The target is a carboxypeptidase regulatory-like domain-containing protein from Nocardia: MRRTLFTASILTGLALTPGLAAAQGLGQVTIQVQASTLGTNFPVTGLTTTVTPCSGGKPVASATTGPKGTATALVGLGCYRVKATAVPAGCSLDGNPTTQVVALPGSSPRATYHVRCA

The starting design is a 64-residue minibinder: DAEKISYDEFKRSTKSAKLLKRLRFQSPNGQAFYMLYKYDGKITEYLMFIDKKGNITVYVIPAQ

Here is the predicted structure of the unmutated complex.
Amino acid sequence: MRRTLFTASILTGLALTPGLAAAQGLGQVTIQVQASTLGTNFPVTGLTTTVTPCSGGKPVASATTGPKGTATALVGLGCYRVKATAVPAGCSLDGNPTTQVVALPGSSPRATYHVRCA
Amino acid sequence: DAEKISYDEFKRSTKSAKLLKRLRFQSPNGQAFYMLYKYDGKITEYLMFIDKKGNITVYVIPAQ
């Protein structure tokens, strides 16, 4: 049996307006994915992530960054592992491909990825 | 849909269960815990949020 105590950063987004929090679906939370070049911070298109519950099992969502280097995934309340599974051609991922996040009511957790591109 | 329960109810529900996993998440508004318990062969997942004033909210995550 694996007993693991993690401290994971909850990258909560900007303070949500009361209307935005009230507009979320019943028990639904938006995970923000952001990808940029290491050091220069240019947006990265085409970085793909999968979202899997911390308990394991099949991915429940997938997100690929667009022209602004961002993507979203809508999930229920829970703990999730966001894993970068693909980067654009000519790029390599810097650091850990997996970010653990917690989806609490009214939160907007963020998974941030940096890449090095030739 | 997650069900909200009281901290007293959480304590009673997990009193005889075995904690398998606990992850802690820090935020500007408090801290959260993800907990996985096993009782009588069944796995139950909980989220707990503790705000800066010490108020505790517990959610039971529905089985997938």

The site comprises target strand residues G78, C79, R81 and Q100 through A103, together with loop residues C54, S55, L77, L104 and P105. Much of this surface is nonpolar. In the starting complex, binder F25 lies against target Q100, V101 and V102, and binder Y34 covers C54 and C79. Binder L47 meets target L77, G78 and L104, with binder F49 also on L104, binder A2 on L77, and binder Y59 across L77, L104 and P105. Binder K21 hydrogen-bonds to the backbone of target C54.

All structures and binding outcomes here are computed, not measured. Each variant is made from, and compared with, the current lead, meaning the best design so far.

## Variant 1: R22→M and L23→Q

Predicted affinity falls sharply after R22→M and L23→Q. In the lead's second strand, R22 has no stable target contact, while L23 grazes target C54, C79 and Q100. The variant cannot be placed reliably on the target. A polar amide may be a poor neighbor for the two cysteines, but the paired swaps cannot be judged separately.

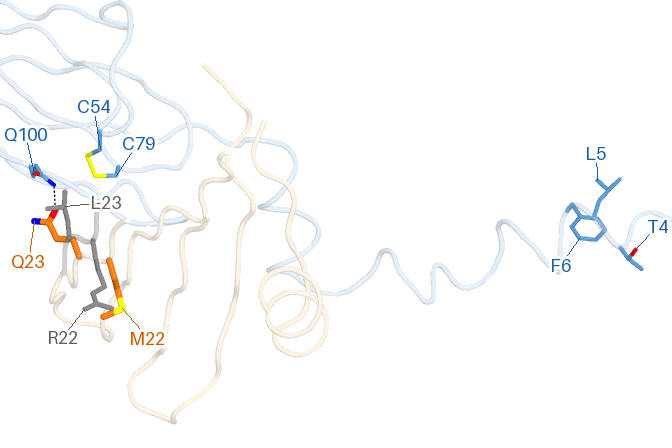
Binder L23→Q and R22→M, with old side chains in gray, new ones in orange, and target residues including C54, C79 and Q100 in blue. In every panel, a dashed line is a polar contact in that particular model; the discussion ignores those that don't recur across predictions.

## Variant 2: K21→Y and R24→A

With K21→Y and R24→A, the predicted binding outlook is negative. Binder K21 sits near the like charge of target R81 but also supplies the hydrogen bond to C54. Tyrosine removes both features and only brushes target R81 and Q100. Alanine at the previously unengaged position 24 grazes target L11, and the binder shifts. The lost hydrogen bond may contribute, though neither swap is tested alone.

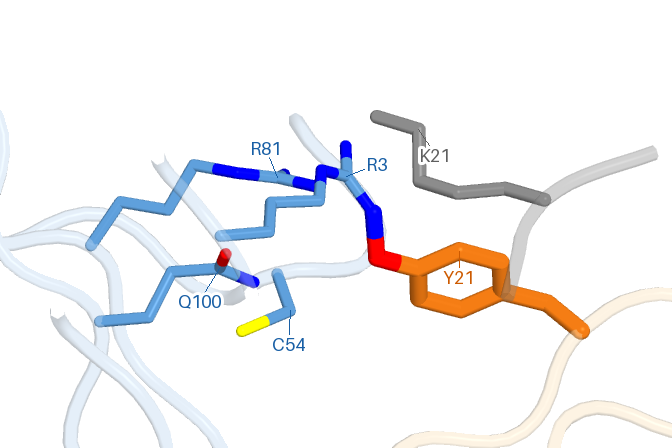
Binder K21→Y, shown with target C54, R81 and Q100.

## Variant 3: R24→Y

The R24→Y swap is predicted to be about neutral for binding. The pose moves, but neither arginine nor tyrosine keeps a lasting contact with the target. An aromatic ring presumably adds little when it has no surface to lie against.

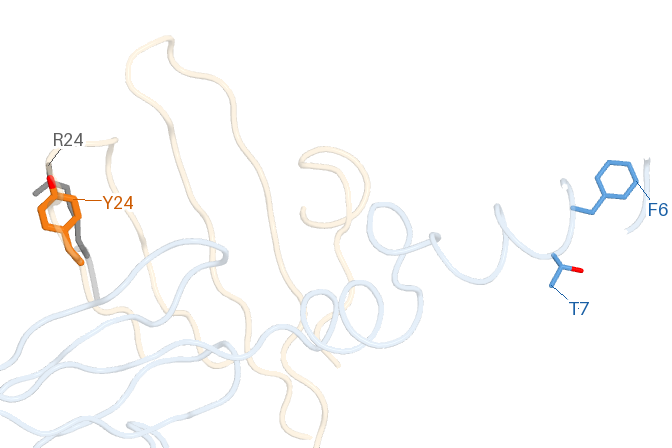
Binder R24→Y, with target F6 and T7.

## Variant 4: K18→Y and L47→W

Carrying K18→Y and L47→W, the binder is expected to bind far worse than the current lead. K18 has no regular partner on the target, whereas L47, on the fourth strand, fits among target L77, G78 and L104. No dependable pose emerges for the variant. Tryptophan may be too bulky for the space that leucine fills, although an effect of K18→Y cannot be excluded.

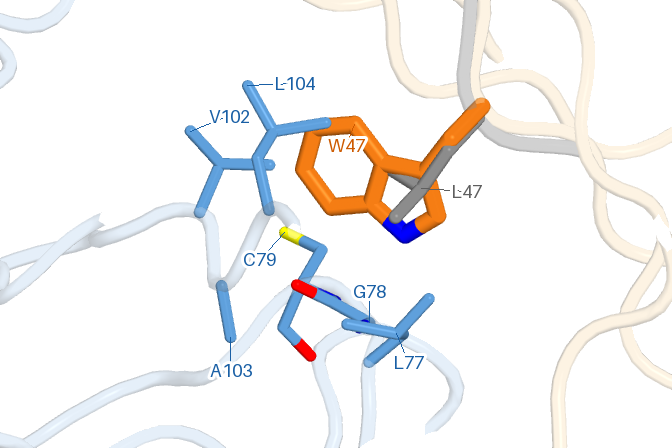
Binder L47→W, laid onto the earlier design's pose, with target L77, G78, V102 and L104.

## Variant 5: I61→Y

If I61→Y is made, binding is predicted to be poorer. On the fifth strand, I61 only skims target L77 and G78. Tyrosine packs against L77 and hydrogen-bonds to the backbone of both residues. The binder shifts, however: its A32 gains target V102, while its A2 and L47 both lose L77. The new local contacts apparently fail to repay the packing they displace.

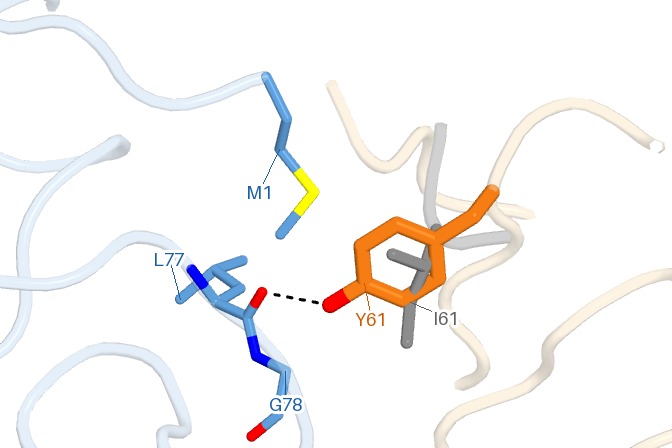
Binder I61→Y, with target L77 and G78.

## Variant 6: L19→V

Modelled affinity is roughly maintained after L19→V. Neither side chain at this second-strand position engages the target consistently. Although the pose shifts, the shorter valine seems to remove nothing that the interface needs.

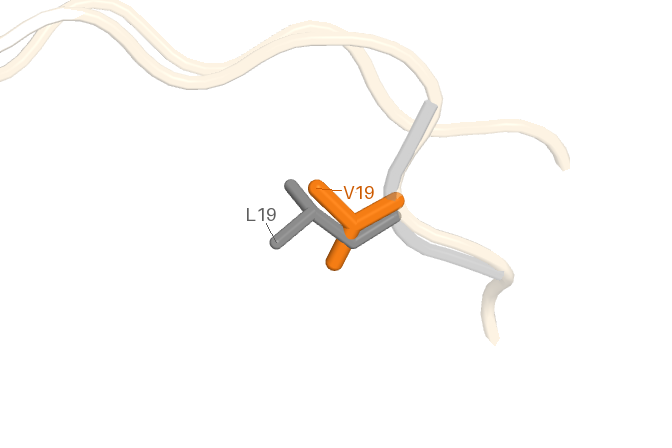
Binder L19→V, with no target residue near enough to draw.

## Variant 7: L23→S and F25→A

For L23→S with F25→A, the computed binding outlook is strongly negative. Alanine removes the ring that spans target Q100, V101 and V102, and serine replaces the leucine near target C54 and C79 with a small polar group. The variant has no trustworthy pose. Loss of nonpolar surface along the second strand is a plausible cause, with each swap's share unknown.

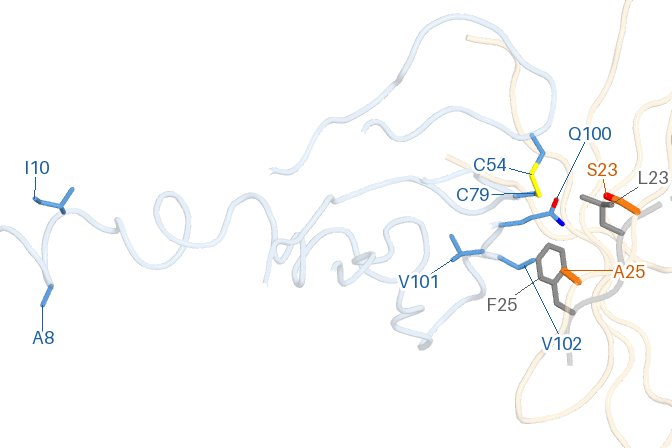
Binder F25→A and L23→S, with target C54, C79, Q100, V101 and V102.

## Variant 8: A2→E and L20→Y

Together, A2→E and L20→Y are predicted to hurt binding severely. Binder A2, in a loop, rests on target L77, while L20 has no persistent contact. The variant's placement is too uncertain to yield contacts. Putting a charged glutamate against leucine could be costly, but the tyrosine might also disturb the binder.

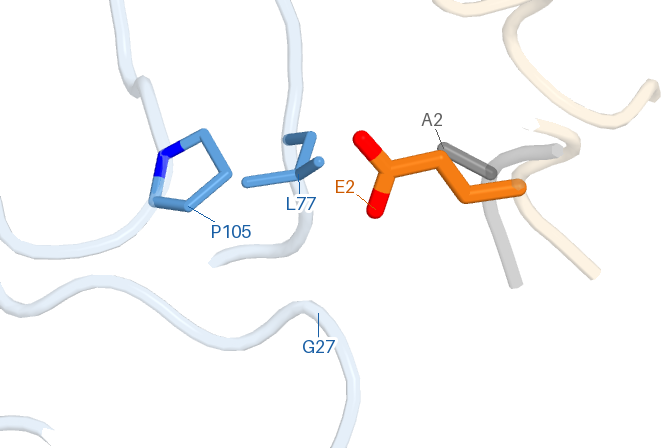
Binder A2→E, laid onto the earlier design's pose, with target G27, L77 and P105.

## Variant 9: L23→H and A32→L

Carrying L23→H and A32→L, the binder is predicted to bind much more weakly than the current lead. Both original residues make only glancing contact, L23 with target C54, C79 and Q100, and third-strand A32 with target V102 and L104. No reliable complex is found after the swaps. Histidine's polarity, crowding by the new leucine, or both could be responsible.

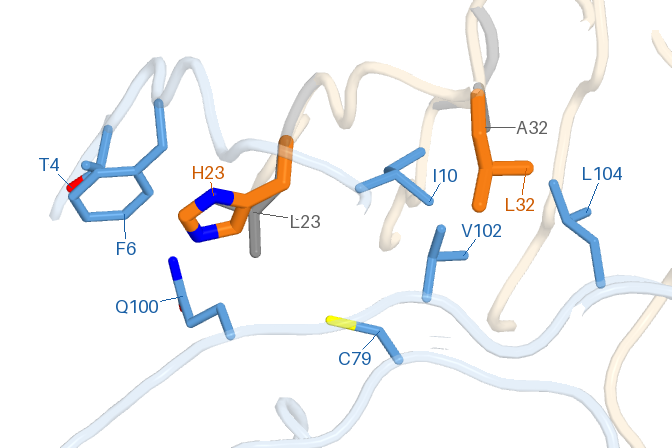
Binder A32→L and L23→H, laid onto the earlier design's pose, with target C79, Q100, V102 and L104.

## Variant 10: R22→Y and Q26→I

If R22→Y and Q26→I are made, predicted binding is comparable. Position 22 stays unengaged, and position 26 gives up a faint contact with target A8 as the pose shifts. Neither appears to bear much of the interface, and the starting design remains the lead.

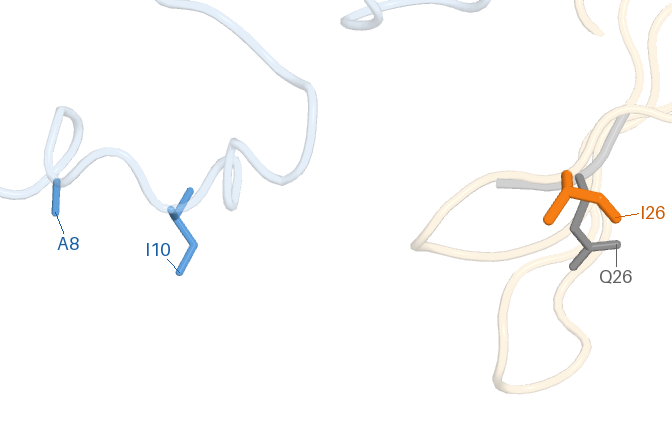
Binder Q26→I, with target A8 and I10.

## Variant 11: L23→I and P28→S

Predicted affinity rises greatly after L23→I and P28→S. Where leucine only grazes target C54, C79 and Q100, isoleucine packs against C54 in a shifted pose. Isoleucine keeps the position nonpolar, and its branch near the backbone suits a strand, which may improve the fit. Loop position 28 has no stable target contact before or after, but removing proline could help by freeing the backbone, so the credit belongs to the pair. Both swaps are carried forward in the new lead.

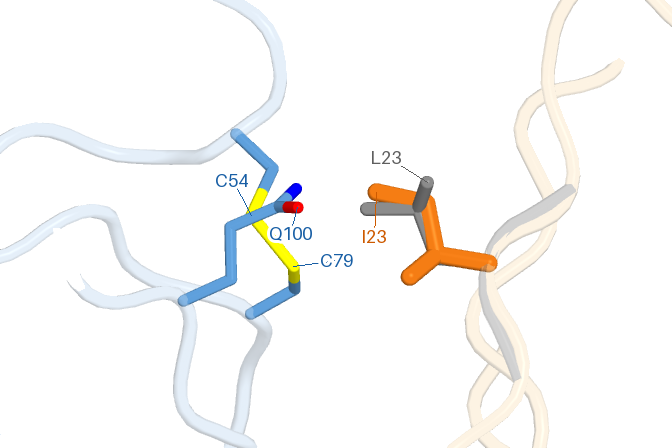
Binder L23→I, with the old binder laid onto the new pose, and target C54, C79 and Q100.

## Variant 12: D1→Y

The modelled binding outlook for D1→Y is negative. At the binder's amino terminus, aspartate brushes target Q24, and tyrosine instead brushes target L26 and G27. Binder I23 also gains packing against target Q100. These contacts do not explain the decline.

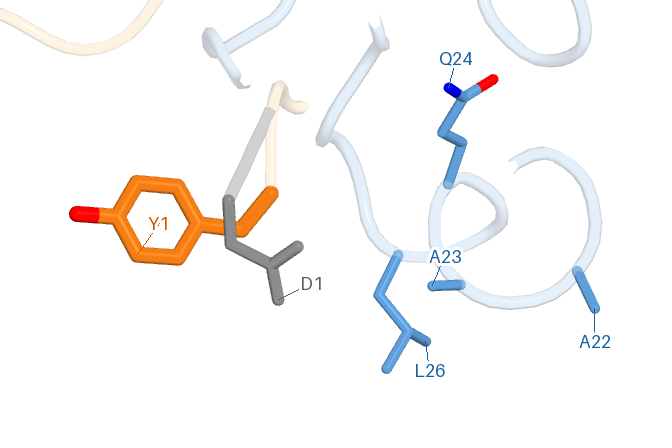
Binder D1→Y, with target A22, A23, Q24 and L26.

## Variant 13: F49→I

The F49→I swap is expected to hurt binding. On the fourth strand, phenylalanine rests against target L104, and isoleucine reaches both L104 and P105. As the pose shifts, binder I23 gains target Q100 and binder A32 gains L104, but binder L47 loses V102 and binder Y59 loses L104. The broad ring may support a better overall arrangement, even though isoleucine finds another neighbor.

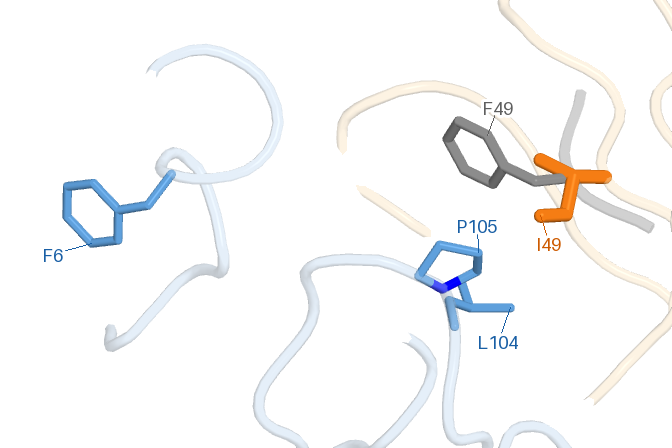
Binder F49→I, with target L104 and P105.

## Variant 14: Q26→V

Carrying Q26→V, the binder is predicted to bind much like the current lead. The pose moves, but neither residue holds a contact with the target. Side chains alternate faces along a strand, so position 26 probably points away from the surface that binder F25 covers.

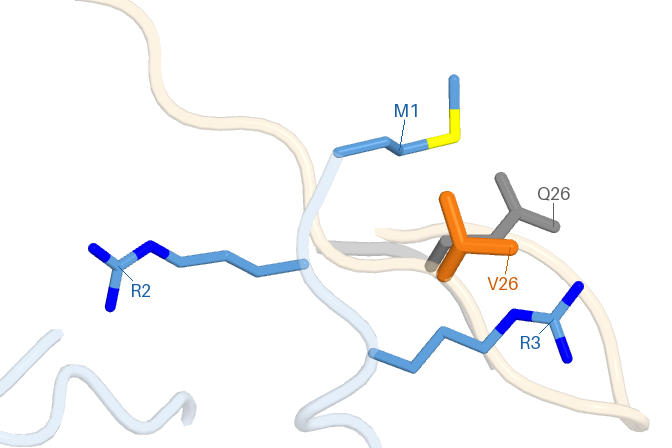
Binder Q26→V, with target M1, R2 and R3.

## Variant 15: Y34→W

If Y34→W is made, binding is predicted to be better. This third-strand tyrosine covers target C54 and C79, and tryptophan keeps both while extending to S55. In the adjusted pose, binder L36 also meets S55 and binder A32 meets L104. Meanwhile, binder L47 leaves target L77 and G78, and binder Y59 leaves L104. The larger ring's wider coverage seems to outweigh those losses, and W34 joins the lead.

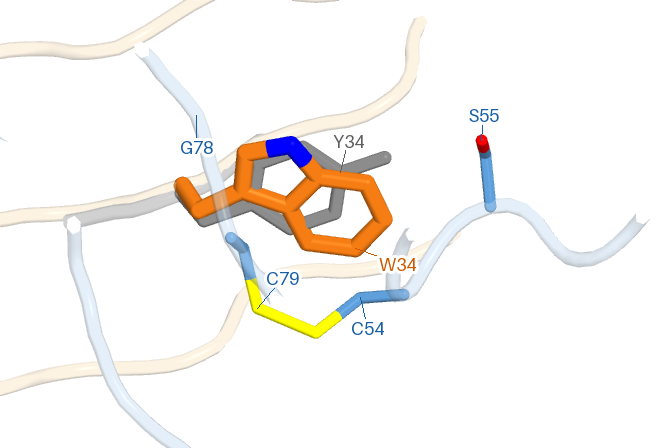
Binder Y34→W, with target C54, S55, G78 and C79.

## Variant 16: S27→L

Computed affinity increases after S27→L. Serine, at the end of the second strand, makes no lasting target contact, whereas leucine reaches target V102. The pose shifts and binder A32 loses its packing against target L104. Burying more of the nonpolar valine is a likely source of the gain. L27 is kept in the new lead.

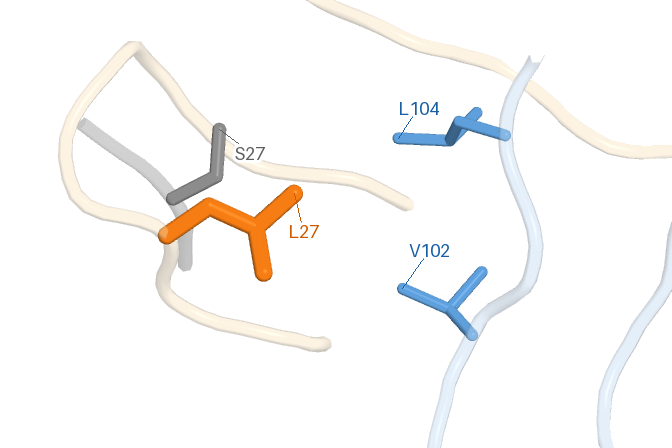
Binder S27→L, with target V102 and L104.

## Variant 17: K21→E and Y39→D

With K21→E and Y39→D, the predicted binding outlook is about neutral. Glutamate turns a like-charge pairing with target R81 into a salt bridge, while third-strand position 39 stays unengaged. The bridge may barely repay the cost of taking water from its charges, or Y39→D may offset a benefit. Neither swap is carried forward.

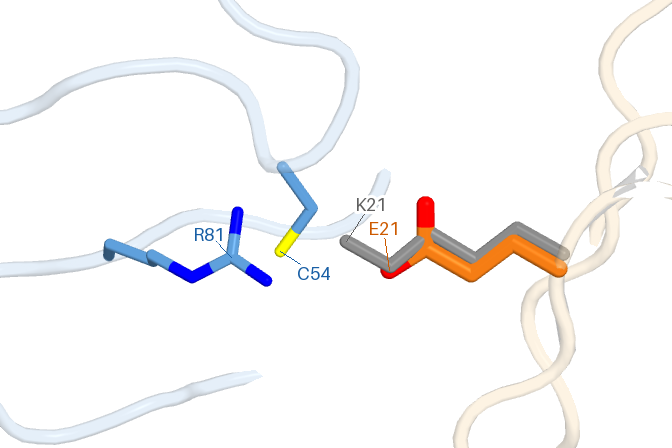
Binder K21→E, with target C54 and R81.

## Variant 18: I23→P and W34→Y

The combination of I23→P and W34→Y is predicted to hurt binding. Proline gives up the packing against target C54 and only skims C79 and Q100, and tyrosine no longer reaches target S55. Binder L47 and I61 pick up target G78, and binder Y59 regains L104, without making up the difference. W34→Y reverses an earlier gain, and proline lacks the backbone NH used in strand pairing, so both may contribute.

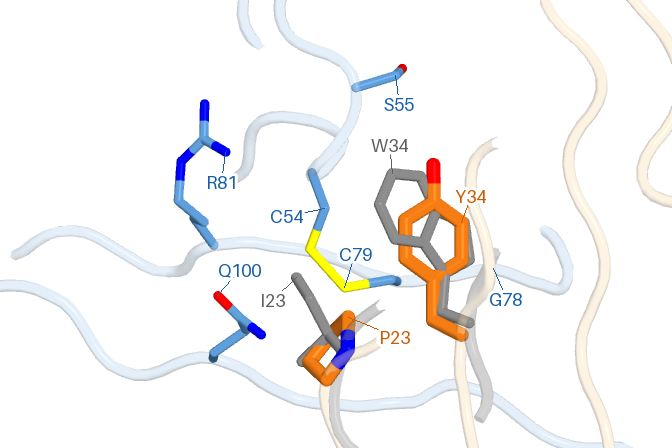
Binder W34→Y and I23→P, with target C54, S55, C79 and Q100.

## The final design

The best design overall is variant 16, which carries L23→I, S27→L, P28→S and Y34→W: DAEKISYDEFKRSTKSAKLLKRIRFQLSNGQAFWMLYKYDGKITEYLMFIDKKGNITVYVIPAQ

It is predicted to bind far better than the starting design, and its interface is modelled with confidence.

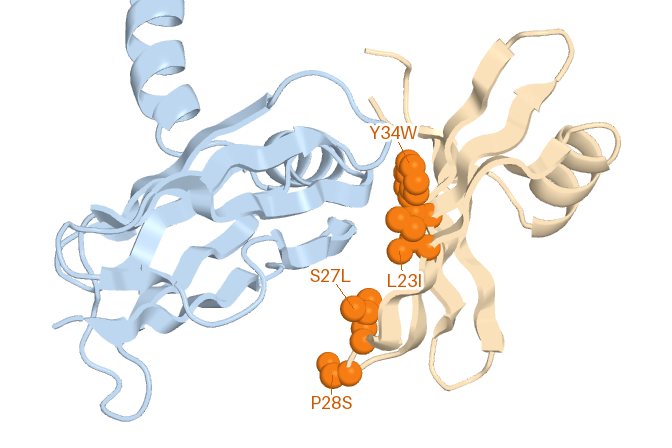
The whole final complex, with the target in pale blue, the binder in pale orange, and side chains that differ from the start as orange spheres.

## What the target wants from a binder

The predictions favor a sheet face of closely fitted nonpolar side chains. Around target C54, S55 and C79, they prefer tryptophan to tyrosine at binder position 34. They also favor isoleucine at 23, against C54, although its gain is seen only alongside S28. Target V102 is covered by binder F25, L27, A32 and L47, with the aromatic F25 also spanning target C79, Q100 and V101, and with leucine preferred to serine at 27. Binder L47 and an aromatic F49 cover target L104. Binder A2, Y59 and I61 gather around target L77, and Y59 extends to P105.

Binder positions 19, 24 and 26 tolerate the single swaps tried, and a salt bridge from 21 to target R81 brings no evident advantage in the pair tested. The predictions disfavor tyrosine at 1 or 61 and isoleucine at 49. On the less certain evidence of paired swaps, they also argue against polar residues or proline at 23, alanine at 25, glutamate at 2, tyrosine at 21, and extra bulk at 32 or 47. Larger side chains are favored at 27 and 34, where they extend the existing packing, but a new contact has to be weighed against whatever it displaces.